# A nanobody against a Hymenobacter DUF2019 domain-containing protein

Target sequence: MTSIALLVHQYHAAASQHRQATERGDASTANQKHAQLMRAYRTLKRQGEAAVAQLVPLLDNHDPAVASWAATHLLPSHEQQARAALQRISQLSGVVALGATMVLQEWVNGRLRID

Starting nanobody, numbered sequentially along the chain: QVQLQESGGGLVQAGGSLRLSCAASGRTSGINARGWFRQAPGKEREFVAAVILSTGRAYNADSVKGRFTISRDNAKNTVSLQMNSLKPEDTAVYYCAAARFLLSSARFEFYWGQGTQVTVSS

Predicted starting complex, target first:
């Protein structure tokens, strides 16, 4: 079984690399890193809510893309903390702020399905 | 499929201004945001600016903050980029982009125009 610590590390790396690819408009790499991110997230999710909760420290990560992805995946279980992180990130610049704004908007209107 | 056509590029002296425009046609439903990326010779493409179509809220890259302003006209399916105080380092091919926000994966899917050249001479 892949350890939770390794999964969180893989999650962190994929989130950061997804941001870098998105900022340069590199769809192929962005899709690849998103697939890696989702594999790590789904593996944590299969191990239960305690495993997913190990993403909570990432809400304060210095890389706003890491914090934004963690907040996105934590919305169903840690809504108050996740929304606070997304609100903070939405006030920054760049594509990451645009993304956080869209996540918040679609969550509030009930259309976002985190799974 | 959405089709994007840029216009307004050209040659301008440093300190000058240009206004880029991008018209969208074809399949435009589901597009949530529009924006601009650019690619300078020998460099990777980079984000410049974007606007959320429903609200008009705009985002800029730090390198152009305070100099470039993105706006949208939803009735005409156009977005514009007003570029002021241009510098030689702004020389690039500017690409119009459209984005759909994918609800199931919480990420953007981008569509691209063909690009328009902006050259800022010293």
């Amino acid at each position: 079984m892949t350890s939770i610590a390794l999964l969180v590390h893989q999650y962190h790396a994929a989130a950061s690399q997804h941001r870098q690819a998105t900022e340069r408009g590199d769809a192929s790499t962005a899709n690849q890193k998103h697939a890696q991110l989702m594999r790590a997230y789904r593996t944590l999710k299969r191990q239960g809510e305690a495993a997913v909760a190990q993403l909570v420290p990432l809400l304060d990560n210095h890389d706003p893309a890491v914090a934004s992805w963690a907040a996105t995946h934590l919305l169903p279980s840690h809504e108050q903390q996740a929304r606070a992180a997304l609100q903070r990130i939405s006030q920054l610049s760049g594509v990451v702020a645009l993304g956080a704004t869209m996540v918040l908007q679609e969550w509030v209107n009930g259309r976002l399905r985190i799974d | 499929q959405v089709q994007l056509q840029e216009s307004g590029g050209g040659l301008v002296q440093a300190g000058g201004s240009l206004r880029l425009s991008c018209a969208a046609s074809g399949r435009t439903s589901g597009i949530n945001a529009r924006g601009w990326f650019r690619q300078a010779p020998g460099k990777e493409r980079e984000f410049v600016a974007a606007v959320i179509l429903s609200t008009g809220r705009a985002y800029n890259a730090d390198s152009v903050k305070g100099r470039f302003t993105i706006s949208r006209d939803n009735a005409k399916n156009t977005v514009s980029l007003q570029m002021n105080s241009l510098k030689p380092e702004d020389t690039a091919v500017y690409y119009c982009a459209a984005a759909r926000f994918l609800l199931s994966s919480a990420r953007f899917e981008f569509y691209w125009g063909q690009g328009t050249q902006v050259t800022v001479s010293s």

All structures and outcomes here come from comparing computed models of the complex, and none is measured.

## The three CDRs

We begin in the binder's CDR1 with Asn32 to Leu, where the asparagine rests against target Met102. The design is predicted to bind worse. Leucine still touches Met102, so the contacts offer no explanation, and we keep asparagine.

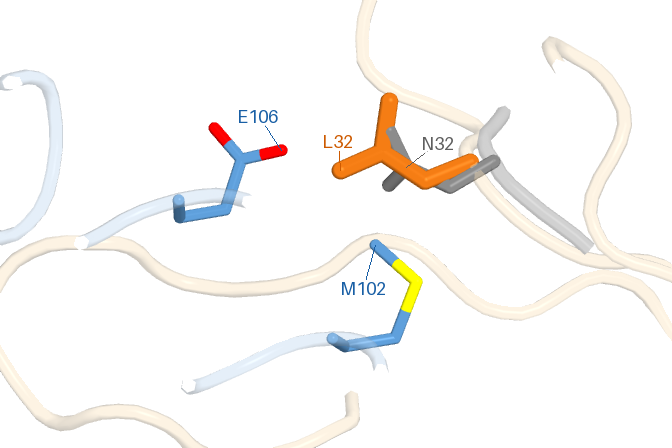
Asn32 to Leu near target Met102 and Glu106, with the old side chain gray, the new one orange and the target blue. Each close-up shows one of several predicted models, with close polar atoms joined by dashes; only those that persist from model to model count as bonds in the text.

Step 2 pairs Arg57 to Glu in CDR2 with Ser104 to Pro in CDR3. The arginine hydrogen-bonds to the backbone of target Ser90, while the serine only grazes target Arg113. This pair comes out behind in the prediction. Glutamate bonds to target Gln105 instead, and proline stays marginal. Losing the backbone bond may matter, but either mutation could be responsible.

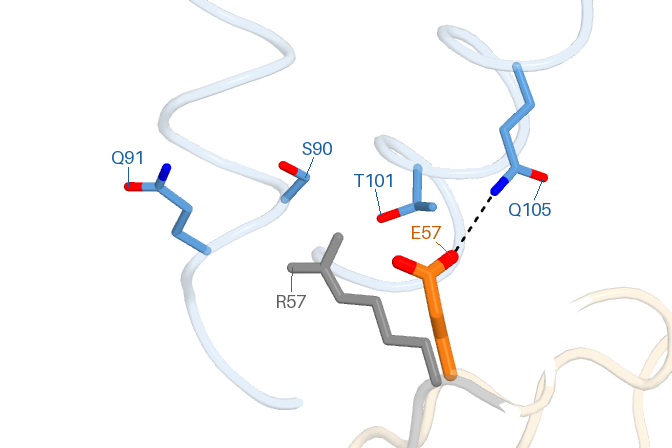
Arg57 to Glu, with target Ser90, Gln91, Thr101 and Gln105.

Step 3 is Arg107 to Lys in CDR3. Arginine hydrogen-bonds to target Asn31 and His34 and lies against His34 and Trp69. The mutant is predicted to bind better and becomes the best design so far. Lysine retains just the Asn31 bond and the His34 packing, so perhaps this site prefers something less bulky than a guanidinium group.

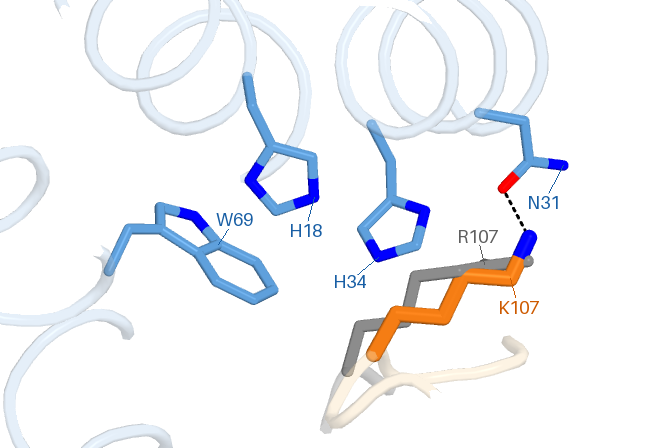
Arg107 to Lys, with target His18, Asn31, His34 and Trp69.

Step 4 combines Tyr59 to Met in CDR2 with Phe108 to Tyr in CDR3. Tyr59 covers target Ala97 and Leu98 and hydrogen-bonds to Thr101; Phe108 sits on target Leu98, Gly99 and Met102. The design is predicted to bind far worse. Methionine touches the same residues without the bond, but Tyr108 leaves its patch for target His18 and Asn31. Its hydroxyl may suit that nonpolar surface poorly, though the mutations are not separated here.

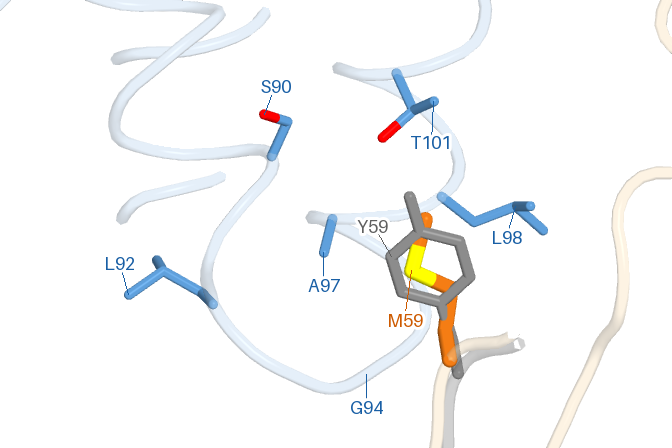
Tyr59 to Met, with target Ala97, Leu98, Thr101 and their neighbors.

In step 5 we take Leu103 to Pro in CDR3. Leucine packs against target Glu106 and Arg111, and its backbone bonds to that of Arg113. The prediction is about level. Proline keeps only the backbone bond, suggesting the packing is dispensable. Leucine stays.

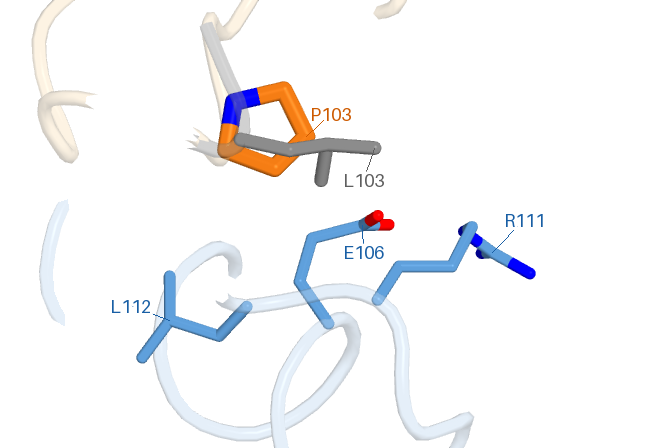
Leu103 to Pro, with target Glu106, Arg111 and Leu112.

Step 6 brings Arg57 to Tyr and, in CDR3, Phe101 to Val. Arginine holds the target's Ser90 backbone, and phenylalanine spans target Met102, Val103, Glu106 and Leu112. The pair comes out far behind in the prediction. Tyrosine leans on target Thr101, and valine reaches only Met102. The lost bond and the smaller hydrophobic footprint could both contribute.

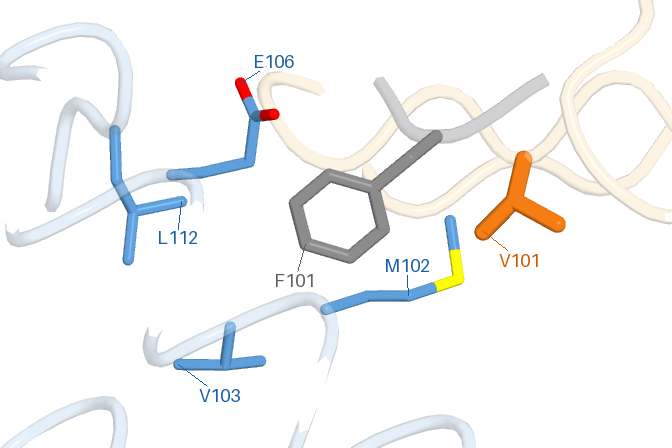
Phe101 to Val, with target Met102, Val103, Glu106 and Leu112.

Step 7 is Phe108 to Asn alone, replacing the ring that lies on target Leu98, Gly99 and Met102. It is predicted to bind far worse. The residue leaves that patch, making only a backbone bond to target Asn31. A small polar side chain probably cannot anchor the loop on this greasy surface.

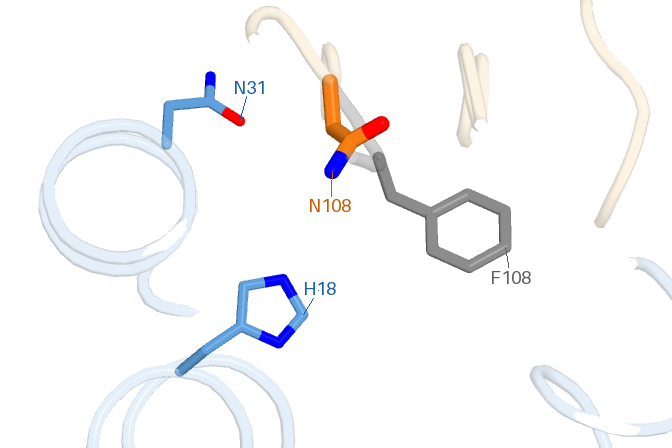
Phe108 to Asn near target His18 and Asn31, with the old binder overlaid on the new pose.

For step 8, Tyr59 to Arg replaces the residue covering target Ala97 and Leu98 and bonding to Thr101. It comes out behind in the prediction. Arginine keeps the packing and trades the Thr101 bond for bonds to the target backbone at Ser90 and Leu92. Those may not repay the cost of partly burying a charge beside binder Arg57.

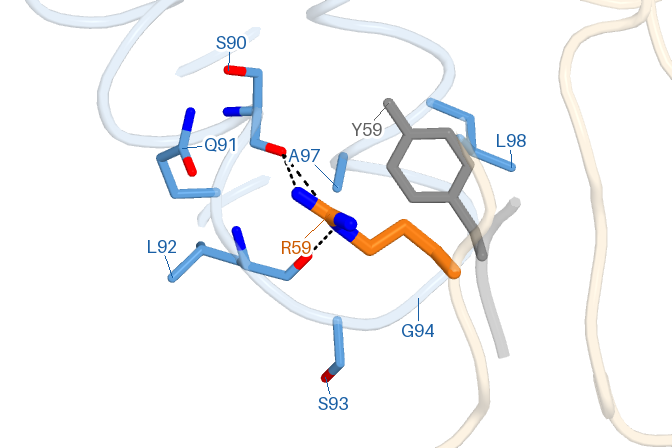
Tyr59 to Arg, with target Ser90 through Gly94, Ala97 and Leu98.

Step 9 makes Tyr59 to Leu and Phe108 to Met, replacing two rings that both touch target Leu98. Predicted binding is about the same, so neither is adopted. Leucine still covers target Ala97 and Leu98, and methionine covers Leu98, Gly99 and Met102. Hydrophobic bulk apparently matters more than aromaticity, and the Thr101 bond seems replaceable.

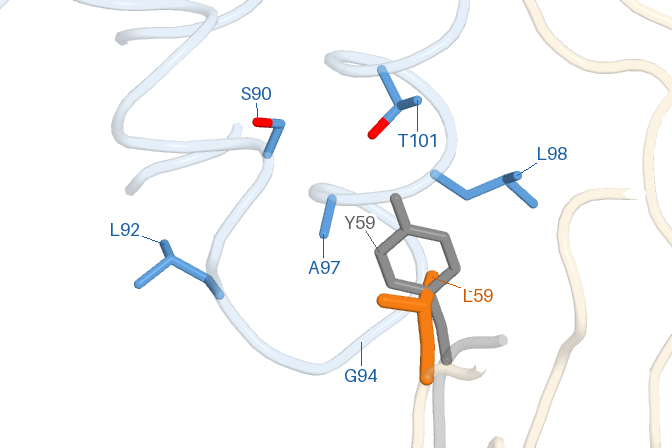
Tyr59 to Leu, with target Ala97, Leu98, Thr101 and their neighbors.

Step 10 joins Ala33 to Met in CDR1 with Phe110 to Leu in CDR3. Alanine touches target Leu98, and phenylalanine touches target Thr22. The design is predicted to bind worse. Methionine also reaches target Met102, while leucine shifts to target Gly25 and Ala27. Binder Asn32 loses Met102, so crowding is one possibility, but we cannot assign the loss.

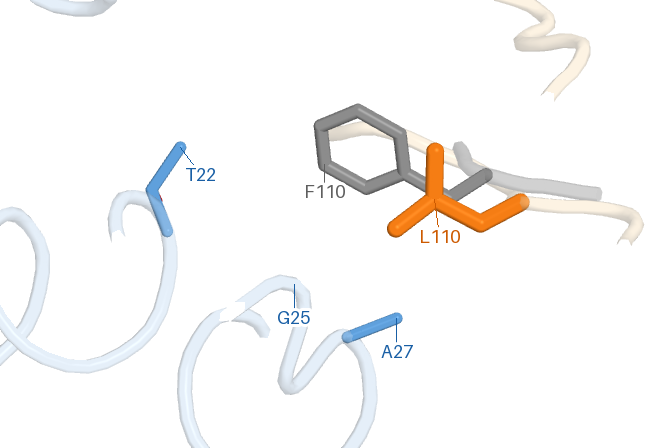
Phe110 to Leu, with target Thr22, Gly25 and Ala27.

Step 11 couples Asn32 to Asp, beside target Met102, with Leu103 to Pro, beside target Glu106, Arg111 and Arg113. It comes out ahead in the prediction, and both mutations join Lys107 in the best design so far. Aspartate still touches Met102, proline keeps the Arg113 backbone bond, and framework Glu44 and Arg45 gain contacts with target Arg24 and Gly25. Proline alone was neutral, which points to aspartate or the combination, though their own contacts do not show why.

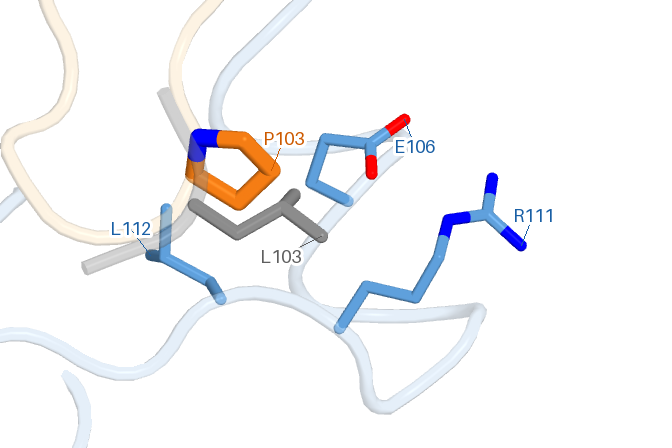
Leu103 to Pro, with target Glu106, Arg111 and Leu112.

## CDR3 and the surface around target His34

Step 12 is Ser105 to Gln with Phe110 to Thr. The serine's backbone bonds to target His34, and the phenylalanine rests on target Thr22. The prediction hardly moves, and we keep neither. Glutamine preserves the bond and packs on His34, while threonine has no stable contact. Unless the effects cancel, the ring at 110 contributes little.

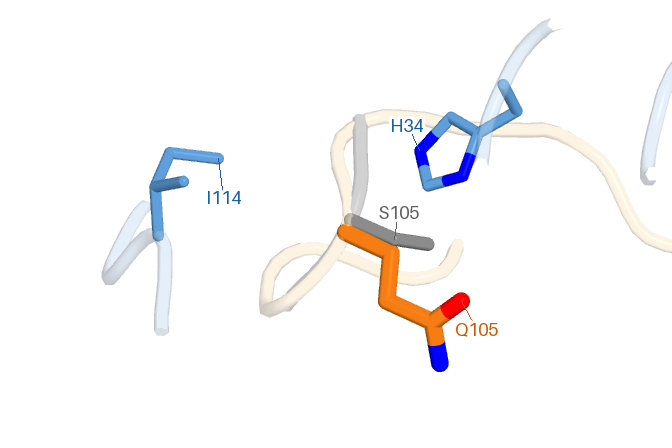
Ser105 to Gln, with target His34 and Ile114.

In step 13 we make Ala99 to Leu and Lys107 to Gln, both in CDR3. Alanine has no steady contact; lysine bonds to target Asn31 and packs on His34. The pair is predicted to bind better and becomes the best design so far. Leucine just brushes target Leu98, glutamine keeps lysine's contacts and adds a bond to target His18, and binder Phe108 now reaches target Val95. A neutral residue at 107 may fit better, or leucine may brace the loop; neither is isolated.

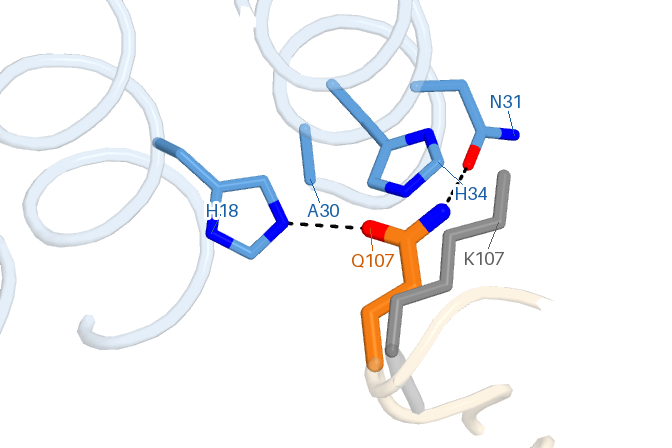
Lys107 to Gln, with target His18, Ala30, Asn31 and His34.

Step 14 combines Pro103 to Leu with Ser105 to Thr. Proline now touches target Glu106 as well as bonding to Arg113, and serine both bonds to and packs on target His34. The design comes out about even in the prediction and is set aside. Leucine gains target Arg111 but drops the backbone bond, and threonine mimics serine. Both positions appear tolerant.

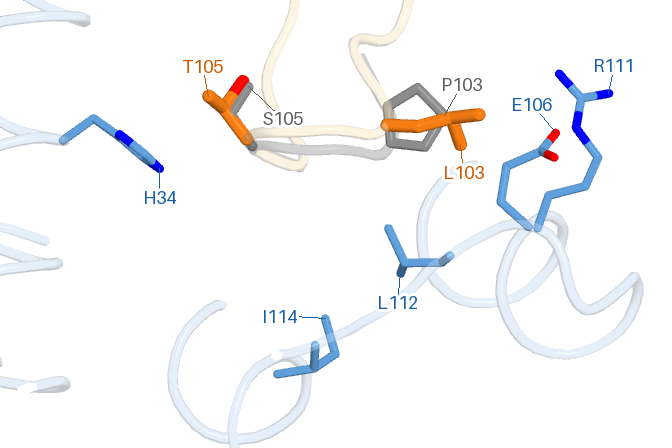
Pro103 to Leu and Ser105 to Thr, with target His34, Glu106, Arg111, Leu112 and Ile114.

Step 15, Ser105 to Ala, removes the hydroxyl from that neighbor of target His34. Predicted binding is essentially unchanged, and serine stays. The packing goes but the backbone bond survives, which likely explains why this position accepts varied side chains.

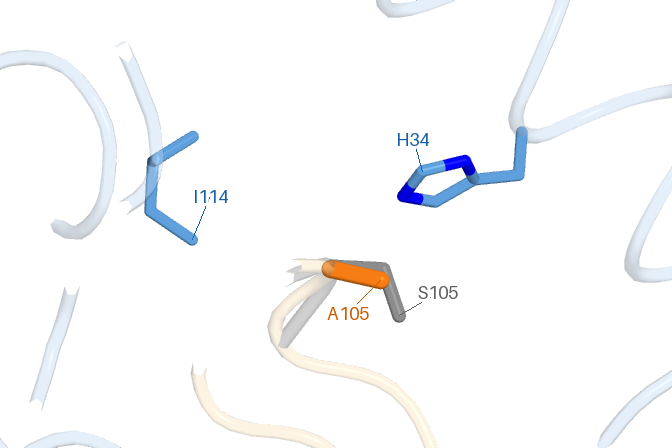
Ser105 to Ala, with target His34 and Ile114.

## CDR1 and CDR3

Step 16 pairs Asp32 to Leu with Ala106 to Trp. Aspartate touches target Met102, and alanine nestles against target Trp69 and Ile114. The design is predicted to bind far worse. Leucine keeps Met102 and tryptophan reaches target His34, Trp69, Thr72 and Leu112, but binder Phe101 loses target Met102 and Val103. The large ring may displace the loop, although leucine at 32 was already unfavorable alone.

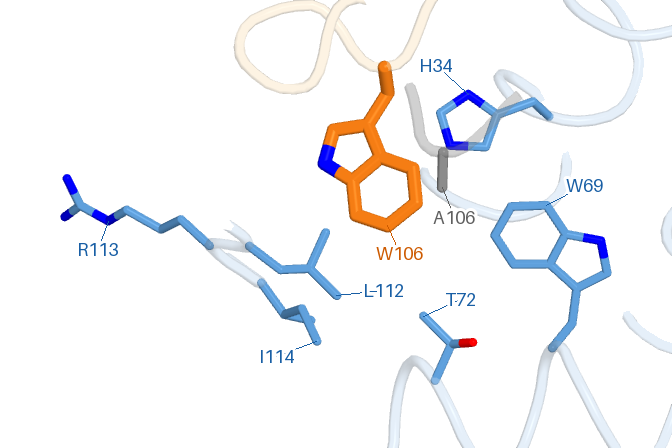
Ala106 to Trp with target His34, Trp69, Thr72 and Leu112 through Ile114, the old binder overlaid on the new pose.

Step 17 is Gln107 to Thr, at the residue bonding to target His18 and Asn31 and packing on His34. It ties in the prediction, so glutamine stays. Threonine lies against target His34 and Trp69 without those bonds, suggesting that modest size or neutrality matters more than any particular hydrogen bond.

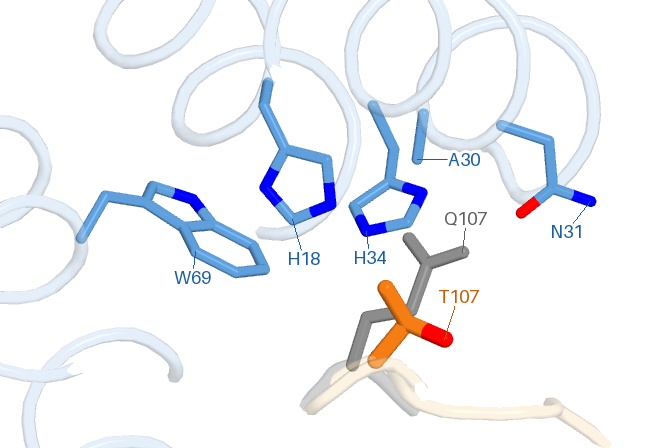
Gln107 to Thr, with target His18, Ala30, Asn31, His34 and Trp69.

Step 18 makes Asp32 to Asn, beside target Met102, and Glu109 to Asp, at a CDR3 position without steady contact. Predicted binding is much the same, and neither is kept. Asparagine still touches Met102, and the new aspartate skims target Ala27. A negative charge at 32 therefore seems inessential in this background.

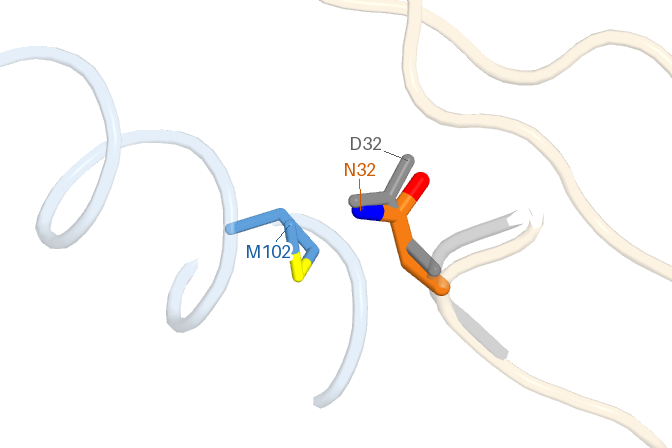
Asp32 to Asn, with target Met102.

## The whole interface

The best design overall comes from step 13 and carries Asn32 to Asp, Ala99 to Leu, Leu103 to Pro and Arg107 to Gln. It is predicted to bind far better than the start, with a confidently modelled interface.

Final sequence: QVQLQESGGGLVQAGGSLRLSCAASGRTSGIDARGWFRQAPGKEREFVAAVILSTGRAYNADSVKGRFTISRDNAKNTVSLQMNSLKPEDTAVYYCAALRFLPSSAQFEFYWGQGTQVTVSS

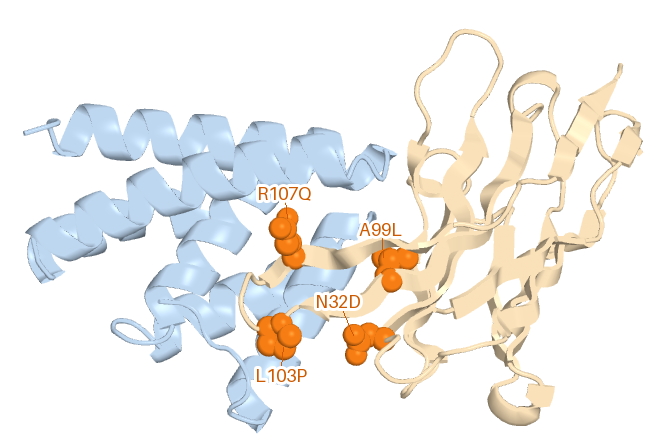
The final complex, with the target pale blue, the binder pale orange and the mutated side chains as orange spheres.

The predictions favor hydrophobic cover for the target helix running from Val95 to Glu106. Binder position 108 is the clearest anchor and wants a large nonpolar side chain, phenylalanine or perhaps methionine. Position 59 takes tyrosine or perhaps leucine. Phe101 and Arg57 look worth keeping, though neither was changed alone. The framework's contacts with target Glu23 to Gly25 and Ser93 to Val95 remain untested.

Near target His34, the predictions favor a modest, neutral polar residue at binder 107, and at binder 32 they favor aspartate or asparagine. Binder positions 103 and 105 are permissive. Avoid polar side chains at 108, arginine at 59 and leucine at 32, and be wary of adding bulk at 33 or 106.